# Designing an antibody Fv against a RidA family protein

The target is a RidA family protein from Actinomycetes.

Target sequence: MSAALTPPPAQTFRAVTGTLVMFAGVVGVDDAWRPVKGSFLDEAAAVFARLNSNLADAGLDRDSVVSARCYLTDFADFADFNVAWQAFFGPGAPPRTTIGATLHPPFRFEIEIVAEKPAPAIAPEKGTHP

Starting Fv, numbered sequentially along each chain: VH: QVQLQQSGAELVKPGASVKLSCKASGYTYTYFTIYWVKQRPGQGLEWIGEIQFSSGITNFNEKFKSKATLTVDKSSSTAYMQLSSLTSEDSAVYYCTRGLILLYWGQGTLVTVSA VL: DIQMTQSPASLSVSVGETVTITCRASENLGQLLAWYQQKQGKSPQLLVYAASKLADGVPSRFSGSGSGTQYSLKINSLQSEDFGSYYCQHNVKGTVTFGGGTKLEIK

The predicted pose of the binder on its target:
């Protein structure tokens, strides 16, 4: 008899009407591109801080994220990954896929996101231009 | 070993401003968030706001938006909180803390506002 | 805004007793609930995160439980070093909320 799994703390879908903004994958490094040291949660904090900074550089924020792919080297870290994920995204977190992967050592976690820049509001024109 | 070292106690007059510091050491990376927490004598903990150390991005408790200004100096690994227009209600211990879970705490800075 | 109500506000107990402190939230916290201990004159220290996970170095006599809107911290066989104040805390999207605290005193 198999136990029921916990549903991911994420939406099942998100429809978009704006421009997609594709982001490079993010790992836990400092400004000098040295791997951060410490617990998985320390690494995840660095990943999400860099993600937040990358979003800000694009004029976006965490609420702009519409999709995420998450990579873990060891699913023993899955519970702590979910703590970091939920702390960052909160309720209404974007759809995600989480899979096991070999990552360049010593990384334990990588995330790849897609965000939406809302389309400019354009009022419908009545008739034709003169 | 991660440490947050806060500046020393402050005795200030009403209406003045004070700038508190929180120096991070023990890690080689700069991608973390510093949270500031207020505790009045005999009272509980109250979140003031946060600042992402690498980017300077802030988020505030609405109650403190006009009271507190948060900044960072990356070259010295130091976060700052300035409290303006001080009143007796601002007399408290102020903590800095960091992490996704608030694991690492500074020792606190006592601010006393007295005529 | 999430409101978090701790009970009891204070409790007078003896070494060796077992206590339970509760935290009730105005909405579902999704297990994203932490417990902190603050000894007199000291900074808070993390005990439990994610409702039930012990922080490194925390004695096993501490345990957290709960889900949804109701969470508990249990301390089995109190030691003299366990007296102080206890706070629940929720953190989401960088917004932090603390409970009102529970002061645990020697009877």
């Amino acid at each position: 008899m198999s136990a029921a799994l916990t549903p991911p703390p994420a939406q099942t879908f998100r429809a978009v009407t704006g421009t997609l903004v594709m982001f490079a994958g993010v790992v836990g490094v400092d400004d000098a591109w040295r791997p951060v040291k410490g617990s998985f949660l320390d690494e995840a904090a660095a990943v999400f801080a860099r993600l937040n900074s990358n979003l800000a550089d694009a004029g976006l924020d965490r609420d702009s994220v519409v999709s995420a792919r998450c990579y873990l080297t060891d699913f023993a870290d899955f519970a702590d990954f979910n703590v970091a994920w939920q702390a960052f995204f909160g309720p209404g977190a974007p759809p995600r896929t989480t899979i096991g992967a070999t990552l360049h050592p010593p990384f334990r976690f990588e995330i790849e996101i897609v965000a939406e820049k809302p389309a400019p509001a354009i009022a419908p024109e009545k008739g034709t231009h003169p | 070993q991660v440490q947050l070292q806060q500046s020393g106690a402050e005795l200030v007059k009403p209406g003045a401003s004070v700038k508190l510091s929180c120096k991070a050491s023990g890690y080689t990376y700069t991608y973390f968030t510093i949270y500031w927490v207020k505790q009045r004598p005999g009272q509980g903990l109250e979140w003031i706001g946060e600042i992402q150390f690498s980017s300077g991005i802030t988020n505030f408790n609405e109650k403190f938006k006009s009271k507190a200004t948060l900044t960072v100096d990356k070259s010295s690994s130091t976060a700052y909180m300035q409290l303006s227009s001080l009143t007796s209600e601002d007399s408290a211990v102020y903590y800095c803390t960091r992490g996704l879970i608030l694991l690492y705490w500074g020792q606190g800075t006592l601010v006393t506002v007295s005529a | 805004d999430i409101q978090m109500t701790q009970s009891p506000a204070s409790l007078s107990v003896s070494v060796g007793e077992t206590v339970t402190i509760t935290c009730r939230a105005s909405e579902n916290l999704g297990q994203l609930l932490a417990w902190y201990q603050q000894k007199q004159g000291k900074s808070p220290q993390l005990l439990v995160y994610a409702a039930s996970k012990l922080a490194d170095g925390v004695p096993s006599r501490f345990s957290g439980s709960g889900s949804g809107t109701q969470y508990s911290l249990k301390i089995n066989s109190l030691q003299s070093e366990d007296f102080g104040s206890y706070y629940c805390q929720h953190n989401v999207k960088g917004t932090v909320t603390f409970g009102g605290g529970t002061k645990l005193e020697i009877k």

All structures and binding effects here are computed estimates, untested by experiment.

## Around target Asp30, Ala49 and Val83

Problem: Heavy-chain Tyr29 touches target Asp30 and Val36, while Thr30 hydrogen-bonds to target Asp31 and Gln52 to target Ala49 and Asn52. Light-chain Tyr49 meets target Leu41 and Asp80. Do heavy-chain Y29W, T30S and Q52G with light-chain Y49I strengthen predicted binding?

Solution: No, predicted binding weakens. The candidate has no reliable pose, so the cause is unclear. The starting design remains the incumbent.

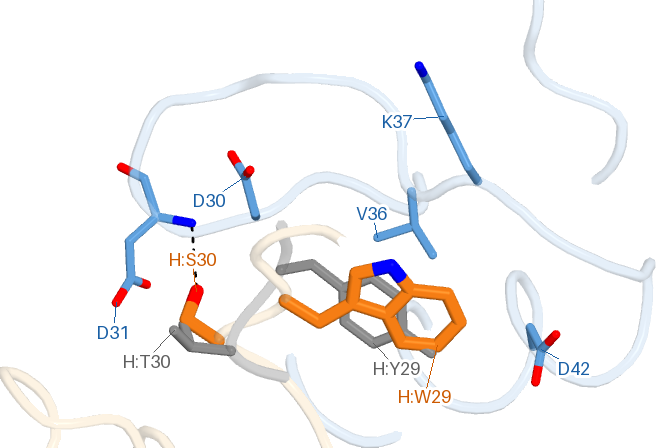
Heavy-chain Y29W and T30S near target Asp30 and Asp31, with old side chains gray, new ones orange and target residues blue. Throughout, dashed lines are the polar contacts of just the one model drawn; a bond that most other predictions lack is treated as absent in the text.

Problem: Heavy-chain Tyr29 and Gln52 have those same contacts, Ile101 touches target Leu41, and light-chain Leu29 has no steady partner. Do heavy-chain Y29S, Q52L and I101V with light-chain L29I reduce predicted affinity?

Solution: No, predicted affinity rises greatly, making this the incumbent. Heavy-chain Leu52 lies against target Ala49, Asn52 and Ser53, Val101 adds target Val83 and Ala84, and Ser29 retains target Asp30. Better nonpolar packing may help, though the credit is shared.

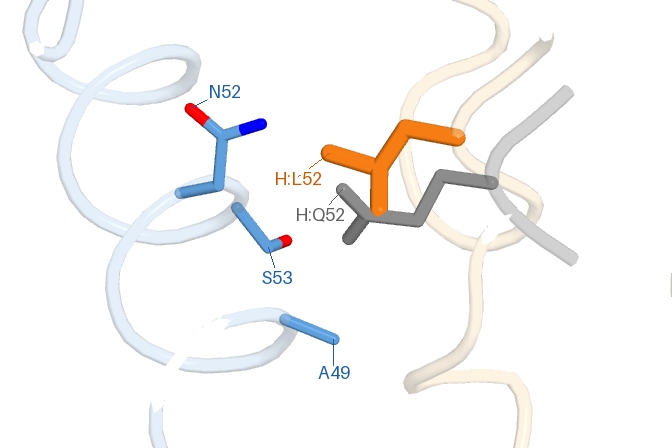
Heavy-chain Q52L beside target Ala49, Asn52 and Ser53.

Problem: Light-chain Ala50 rests on target Val83, and Gly94 grazes target Arg62 and Ala87. After light-chain A50W and G94S, how well should the Fv bind?

Solution: Probably far less well, with no dependable pose. Tryptophan may be too large for alanine's space.

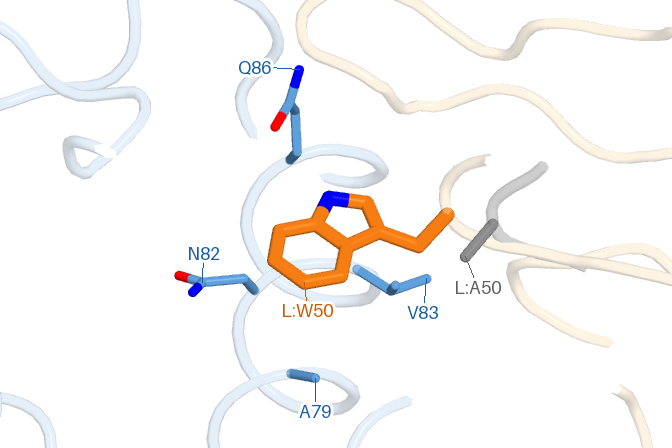
Light-chain A50W near target Val83 and Gln86.

## The heavy-chain CDR3 loop and its neighbors

Problem: On the heavy chain, Ser29 touches target Asp30, Phe32 grazes target Ala49, and Leu52 covers target Ala49, Asn52 and Ser53. Leu100 nestles among target Ala45, Phe48, Ala84, Ala87 and Phe88. Are heavy-chain S29Y, F32Y, L52Q and L100F predicted to help or harm binding?

Solution: They harm it greatly in the prediction. Heavy-chain Gln52 forms hydrogen bonds and Tyr32 reaches target Asp42 and Ala45, but Tyr29 has no steady contact and Phe100 loses target Phe88. Added polar bonds apparently cannot offset an altered fit.

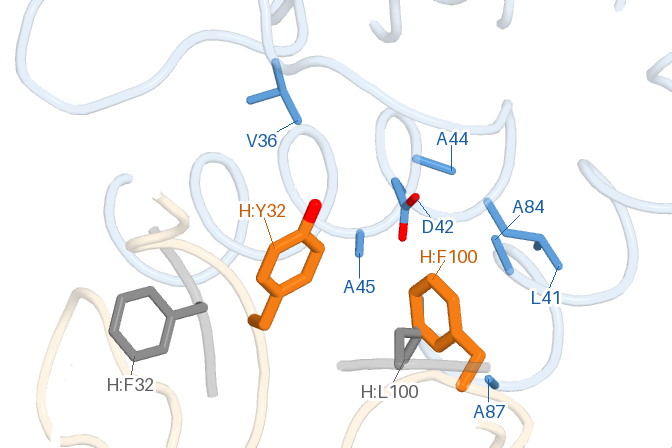
Heavy-chain L100F and F32Y near target Asp42, Ala45 and Ala84.

Problem: Heavy-chain Tyr104 lies against target Asp42 and hydrogen-bonds to it, while light-chain Gly94 skims target Arg62 and Ala87. Is the candidate with heavy-chain Y104H and light-chain G94N predicted to bind better?

Solution: No, it is predicted worse. Heavy-chain His104 keeps the hydrogen bond but loses the packing, perhaps costing more than light-chain Asn94 gains by bonding to target Arg62.

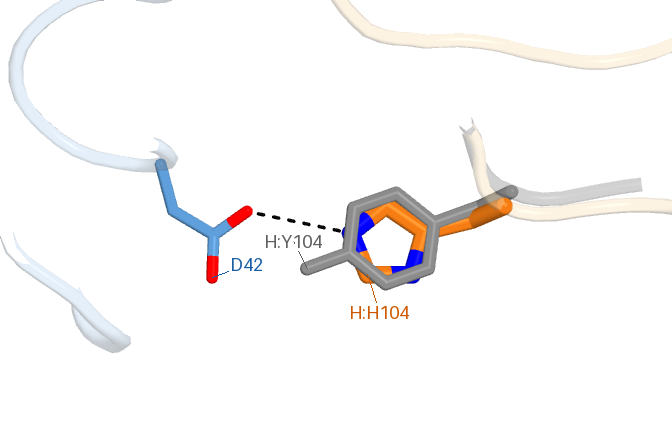
Heavy-chain Y104H beside target Asp42.

Problem: Heavy-chain Tyr27 grazes target Val36, Ile57 touches target Ala56, and Leu100 fills its nonpolar pocket. Light-chain Leu32 rests on target Val83 and Gln86. Do heavy-chain Y27M, I57L and L100Y with light-chain L32Q strengthen the modeled hold?

Solution: No, predicted binding is much weaker. Light-chain Gln32 adds hydrogen bonds, but heavy-chain Leu57 loses target Ala56 and Tyr100 loses target Ala84 and Ala87. Both aromatics tried at position 100 shed leucine's contacts in part, suggesting that rings fit poorly.

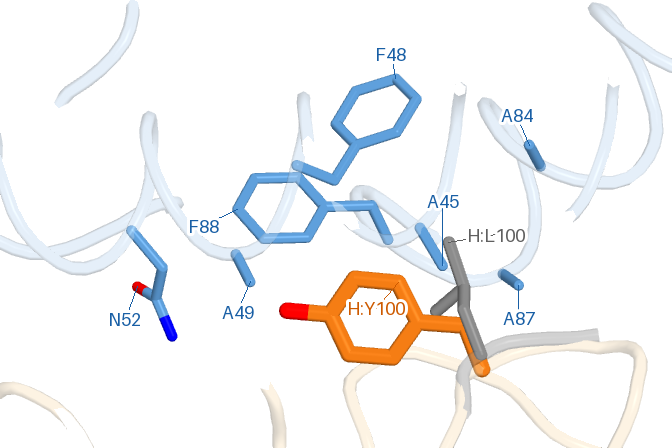
Heavy-chain L100Y among target Ala45, Phe48, Ala84, Ala87 and Phe88.

## Facing target Asp31 and Ser53

Problem: Heavy-chain Thr30 hydrogen-bonds to target Asp31 through both backbone and side chain, and Ser54 bonds to target Ser53. Do heavy-chain T30N and S54E reduce predicted affinity?

Solution: Yes, predicted affinity drops sharply, and the pose is uncertain. These bonds may depend on short hydroxyl side chains.

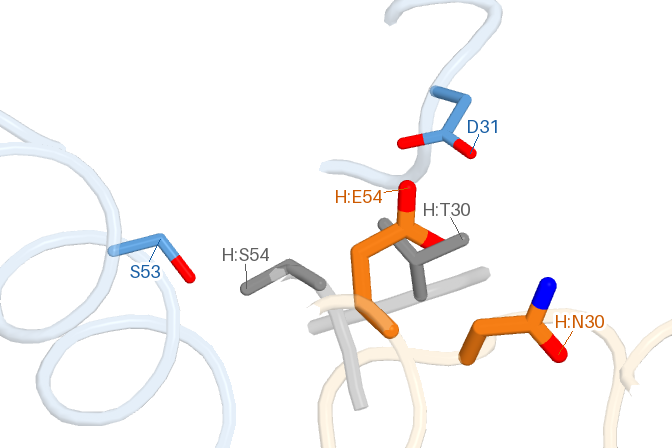
Heavy-chain T30N and S54E near target Asp31 and Ser53.

Problem: Heavy-chain Tyr31 contacts target Asp30, Asp31, Arg50 and Ser53, while Ser55 brushes target Ala56. After heavy-chain Y31F and S55L, what binding is expected?

Solution: Probably much poorer binding, with no trustworthy pose. Both substitutions remove a hydroxyl, which may be unwelcome beside this largely polar surface.

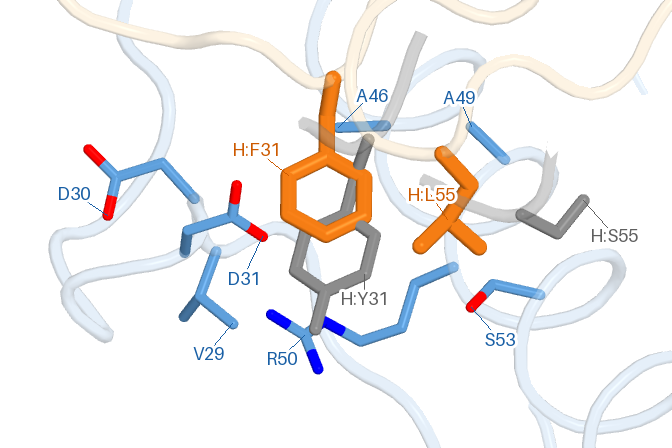
Heavy-chain Y31F and S55L near target Asp31, Arg50 and Ser53.

## The light-chain side

Problem: Light-chain Leu32 touches target Val83 and Gln86, and Lys53 forms a salt bridge with target Asp80. Should light-chain L32F and K53L help or harm binding?

Solution: The prediction is severe harm, without a settled pose. Leucine cannot form the salt bridge, although the phenylalanine may also be responsible.

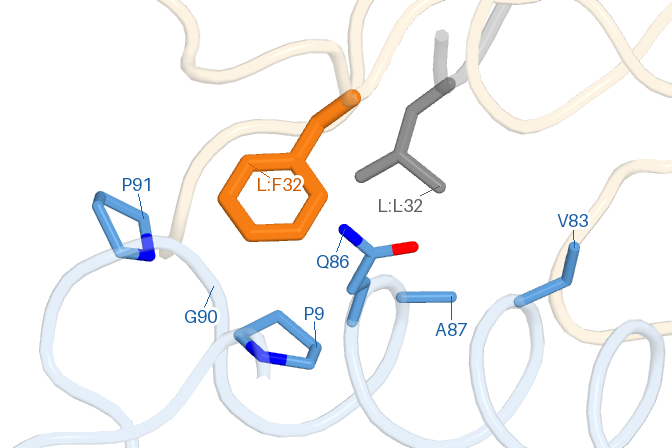
Light-chain L32F near target Val83, Gln86 and Ala87.

Problem: Light-chain Tyr49 leans on target Leu41 and hydrogen-bonds to target Asp80, while Ala50 meets target Val83. Is the light-chain Y49R and A50I candidate predicted to be the better binder?

Solution: No, it is predicted far worse and has no reliable placement. Arginine may suit target Leu41 poorly, and isoleucine, like tryptophan earlier, may crowd target Val83.

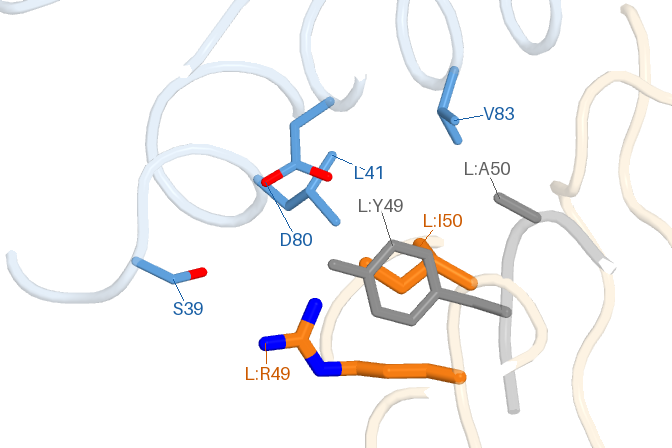
Light-chain Y49R and A50I near target Leu41, Asp80 and Val83.

Problem: Heavy-chain Tyr27 grazes target Val36 and Tyr104 bonds to target Asp42. Light-chain Gly30 skims target Gln86, and Tyr49 meets target Leu41 and Asp80. Do heavy-chain Y27L and Y104R with light-chain G30L and Y49R strengthen computed binding?

Solution: No, computed binding weakens greatly, and no clear pose emerges to explain why. Arginines placed near target aspartates do not guarantee a gain.

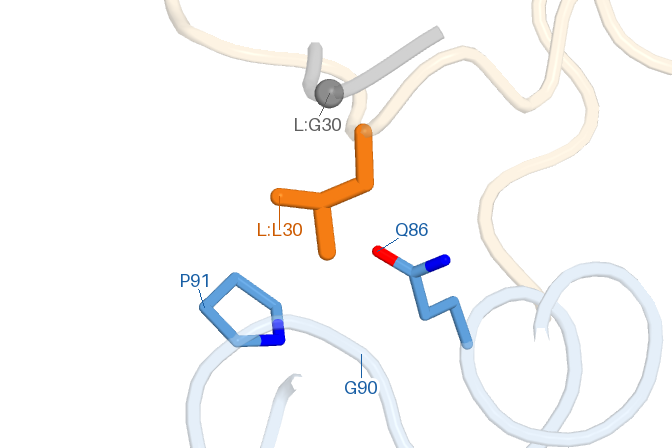
Light-chain G30L, overlaid on the incumbent's pose, near target Gln86, Gly90 and Pro91.

Problem: Heavy-chain Thr28 hydrogen-bonds to target Arg34, and light-chain Leu32 touches target Val83 and Gln86. Do heavy-chain T28G and light-chain L32F reduce predicted affinity?

Solution: Yes, steeply, in the prediction. Light-chain Phe32 adds target Asn82, but heavy-chain Gly28 loses its bond, and Tyr31 and Leu52 slip off target Ser53. Glycine may loosen the loop, though L32F now features in two unfavorable candidates.

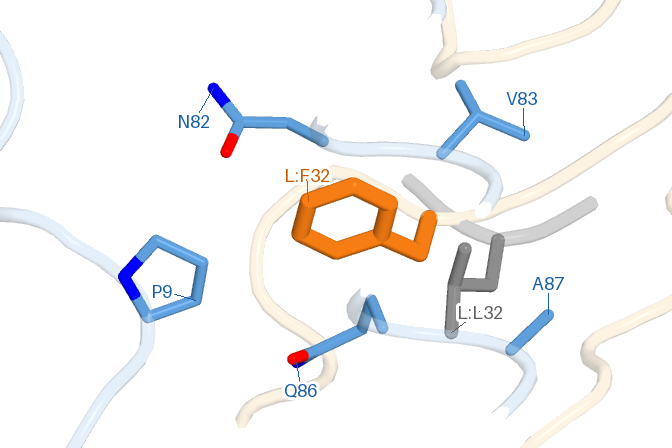
Light-chain L32F beside target Asn82, Val83 and Gln86.

## The target helix around Ala49

Problem: Heavy-chain Thr33 has no steady target contact, and Ser55 only brushes target Ala56. After heavy-chain T33F and S55K, how well should the Fv bind?

Solution: Probably better, and this becomes the incumbent. Heavy-chain Phe33 reaches target Phe48, Ala49 and Phe88, while Lys55 touches target Ser53 and forms a salt bridge with target Asp57. Filling unused nonpolar space and pairing charges could both contribute.

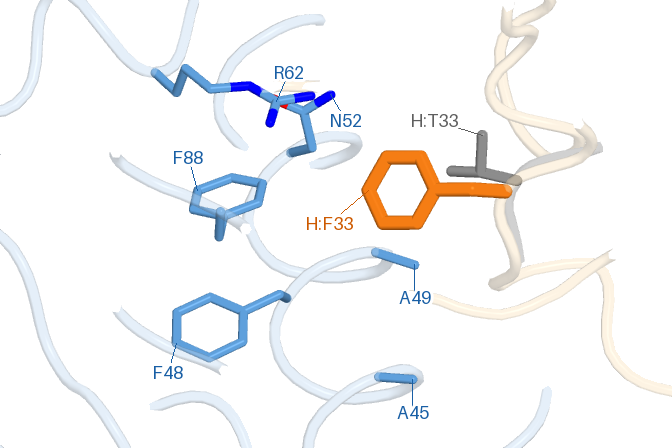
Heavy-chain T33F near target Phe48, Ala49 and Phe88.

Problem: Heavy-chain Leu52 covers target Ala49, Asn52 and Ser53, and light-chain Asn91 grazes target Ala87. Are heavy-chain L52F and light-chain N91L expected to help or harm binding?

Solution: They are predicted to help, and both are kept. Each retains its partners, while heavy-chain Phe33 trades target Phe48 for Asn52. The ring may cover the helix better, but the contacts do not clearly explain the gain.

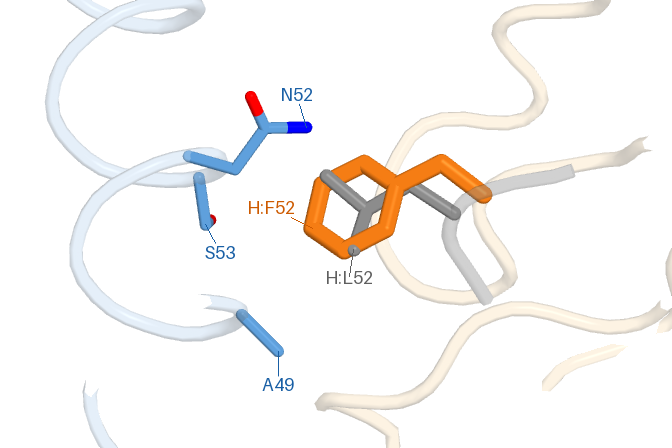
Heavy-chain L52F against target Ala49, Asn52 and Ser53.

## What the target wants

The best design carries heavy-chain Y29S, T33F, Q52F, S55K and I101V with light-chain L29I and N91L. It is predicted to bind far better than the start, with a confidently modeled interface.

Final sequence: VH: QVQLQQSGAELVKPGASVKLSCKASGYTSTYFFIYWVKQRPGQGLEWIGEIFFSKGITNFNEKFKSKATLTVDKSSSTAYMQLSSLTSEDSAVYYCTRGLVLLYWGQGTLVTVSA VL: DIQMTQSPASLSVSVGETVTITCRASENIGQLLAWYQQKQGKSPQLLVYAASKLADGVPSRFSGSGSGTQYSLKINSLQSEDFGSYYCQHLVKGTVTFGGGTKLEIK

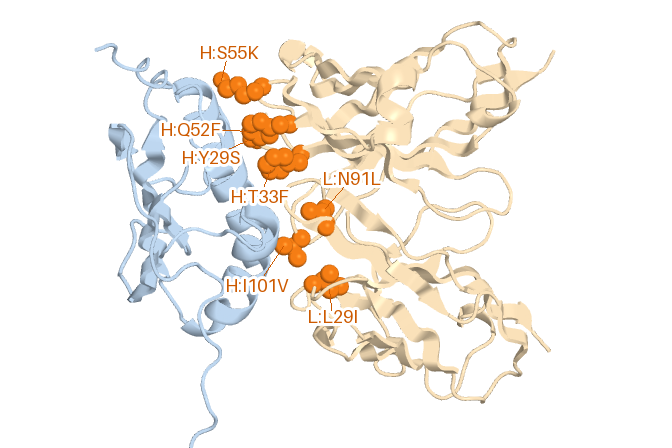
The final complex, with the target pale blue, the binder pale orange and substituted side chains as orange spheres.

Since substitutions came in groups, single-position preferences are inferences. The predictions favor a nonpolar center: heavy-chain Leu100 and Val101 against the target patch spanning Leu41, Phe48, Ala84 and Phe88, with heavy-chain Phe33 and Phe52 over target Ala49. Light-chain Leu32 and a small Ala50 cover target Val83, and light-chain Tyr49 meets target Leu41.

At the rim, they favor hydroxyl side chains at heavy-chain 28 to 31, 54 and 104, facing target Asp30, Asp31, Arg34, Ser53 and Asp42. Lysines at heavy-chain 55 and light-chain 53 and 93 pair with target Asp57, Asp80 and Asp63, respectively.

The predictions argue against rings at heavy-chain 100 or light-chain 32, bulk at light-chain 50, replacing light-chain Tyr49, and trading close packing for extra hydrogen bonds.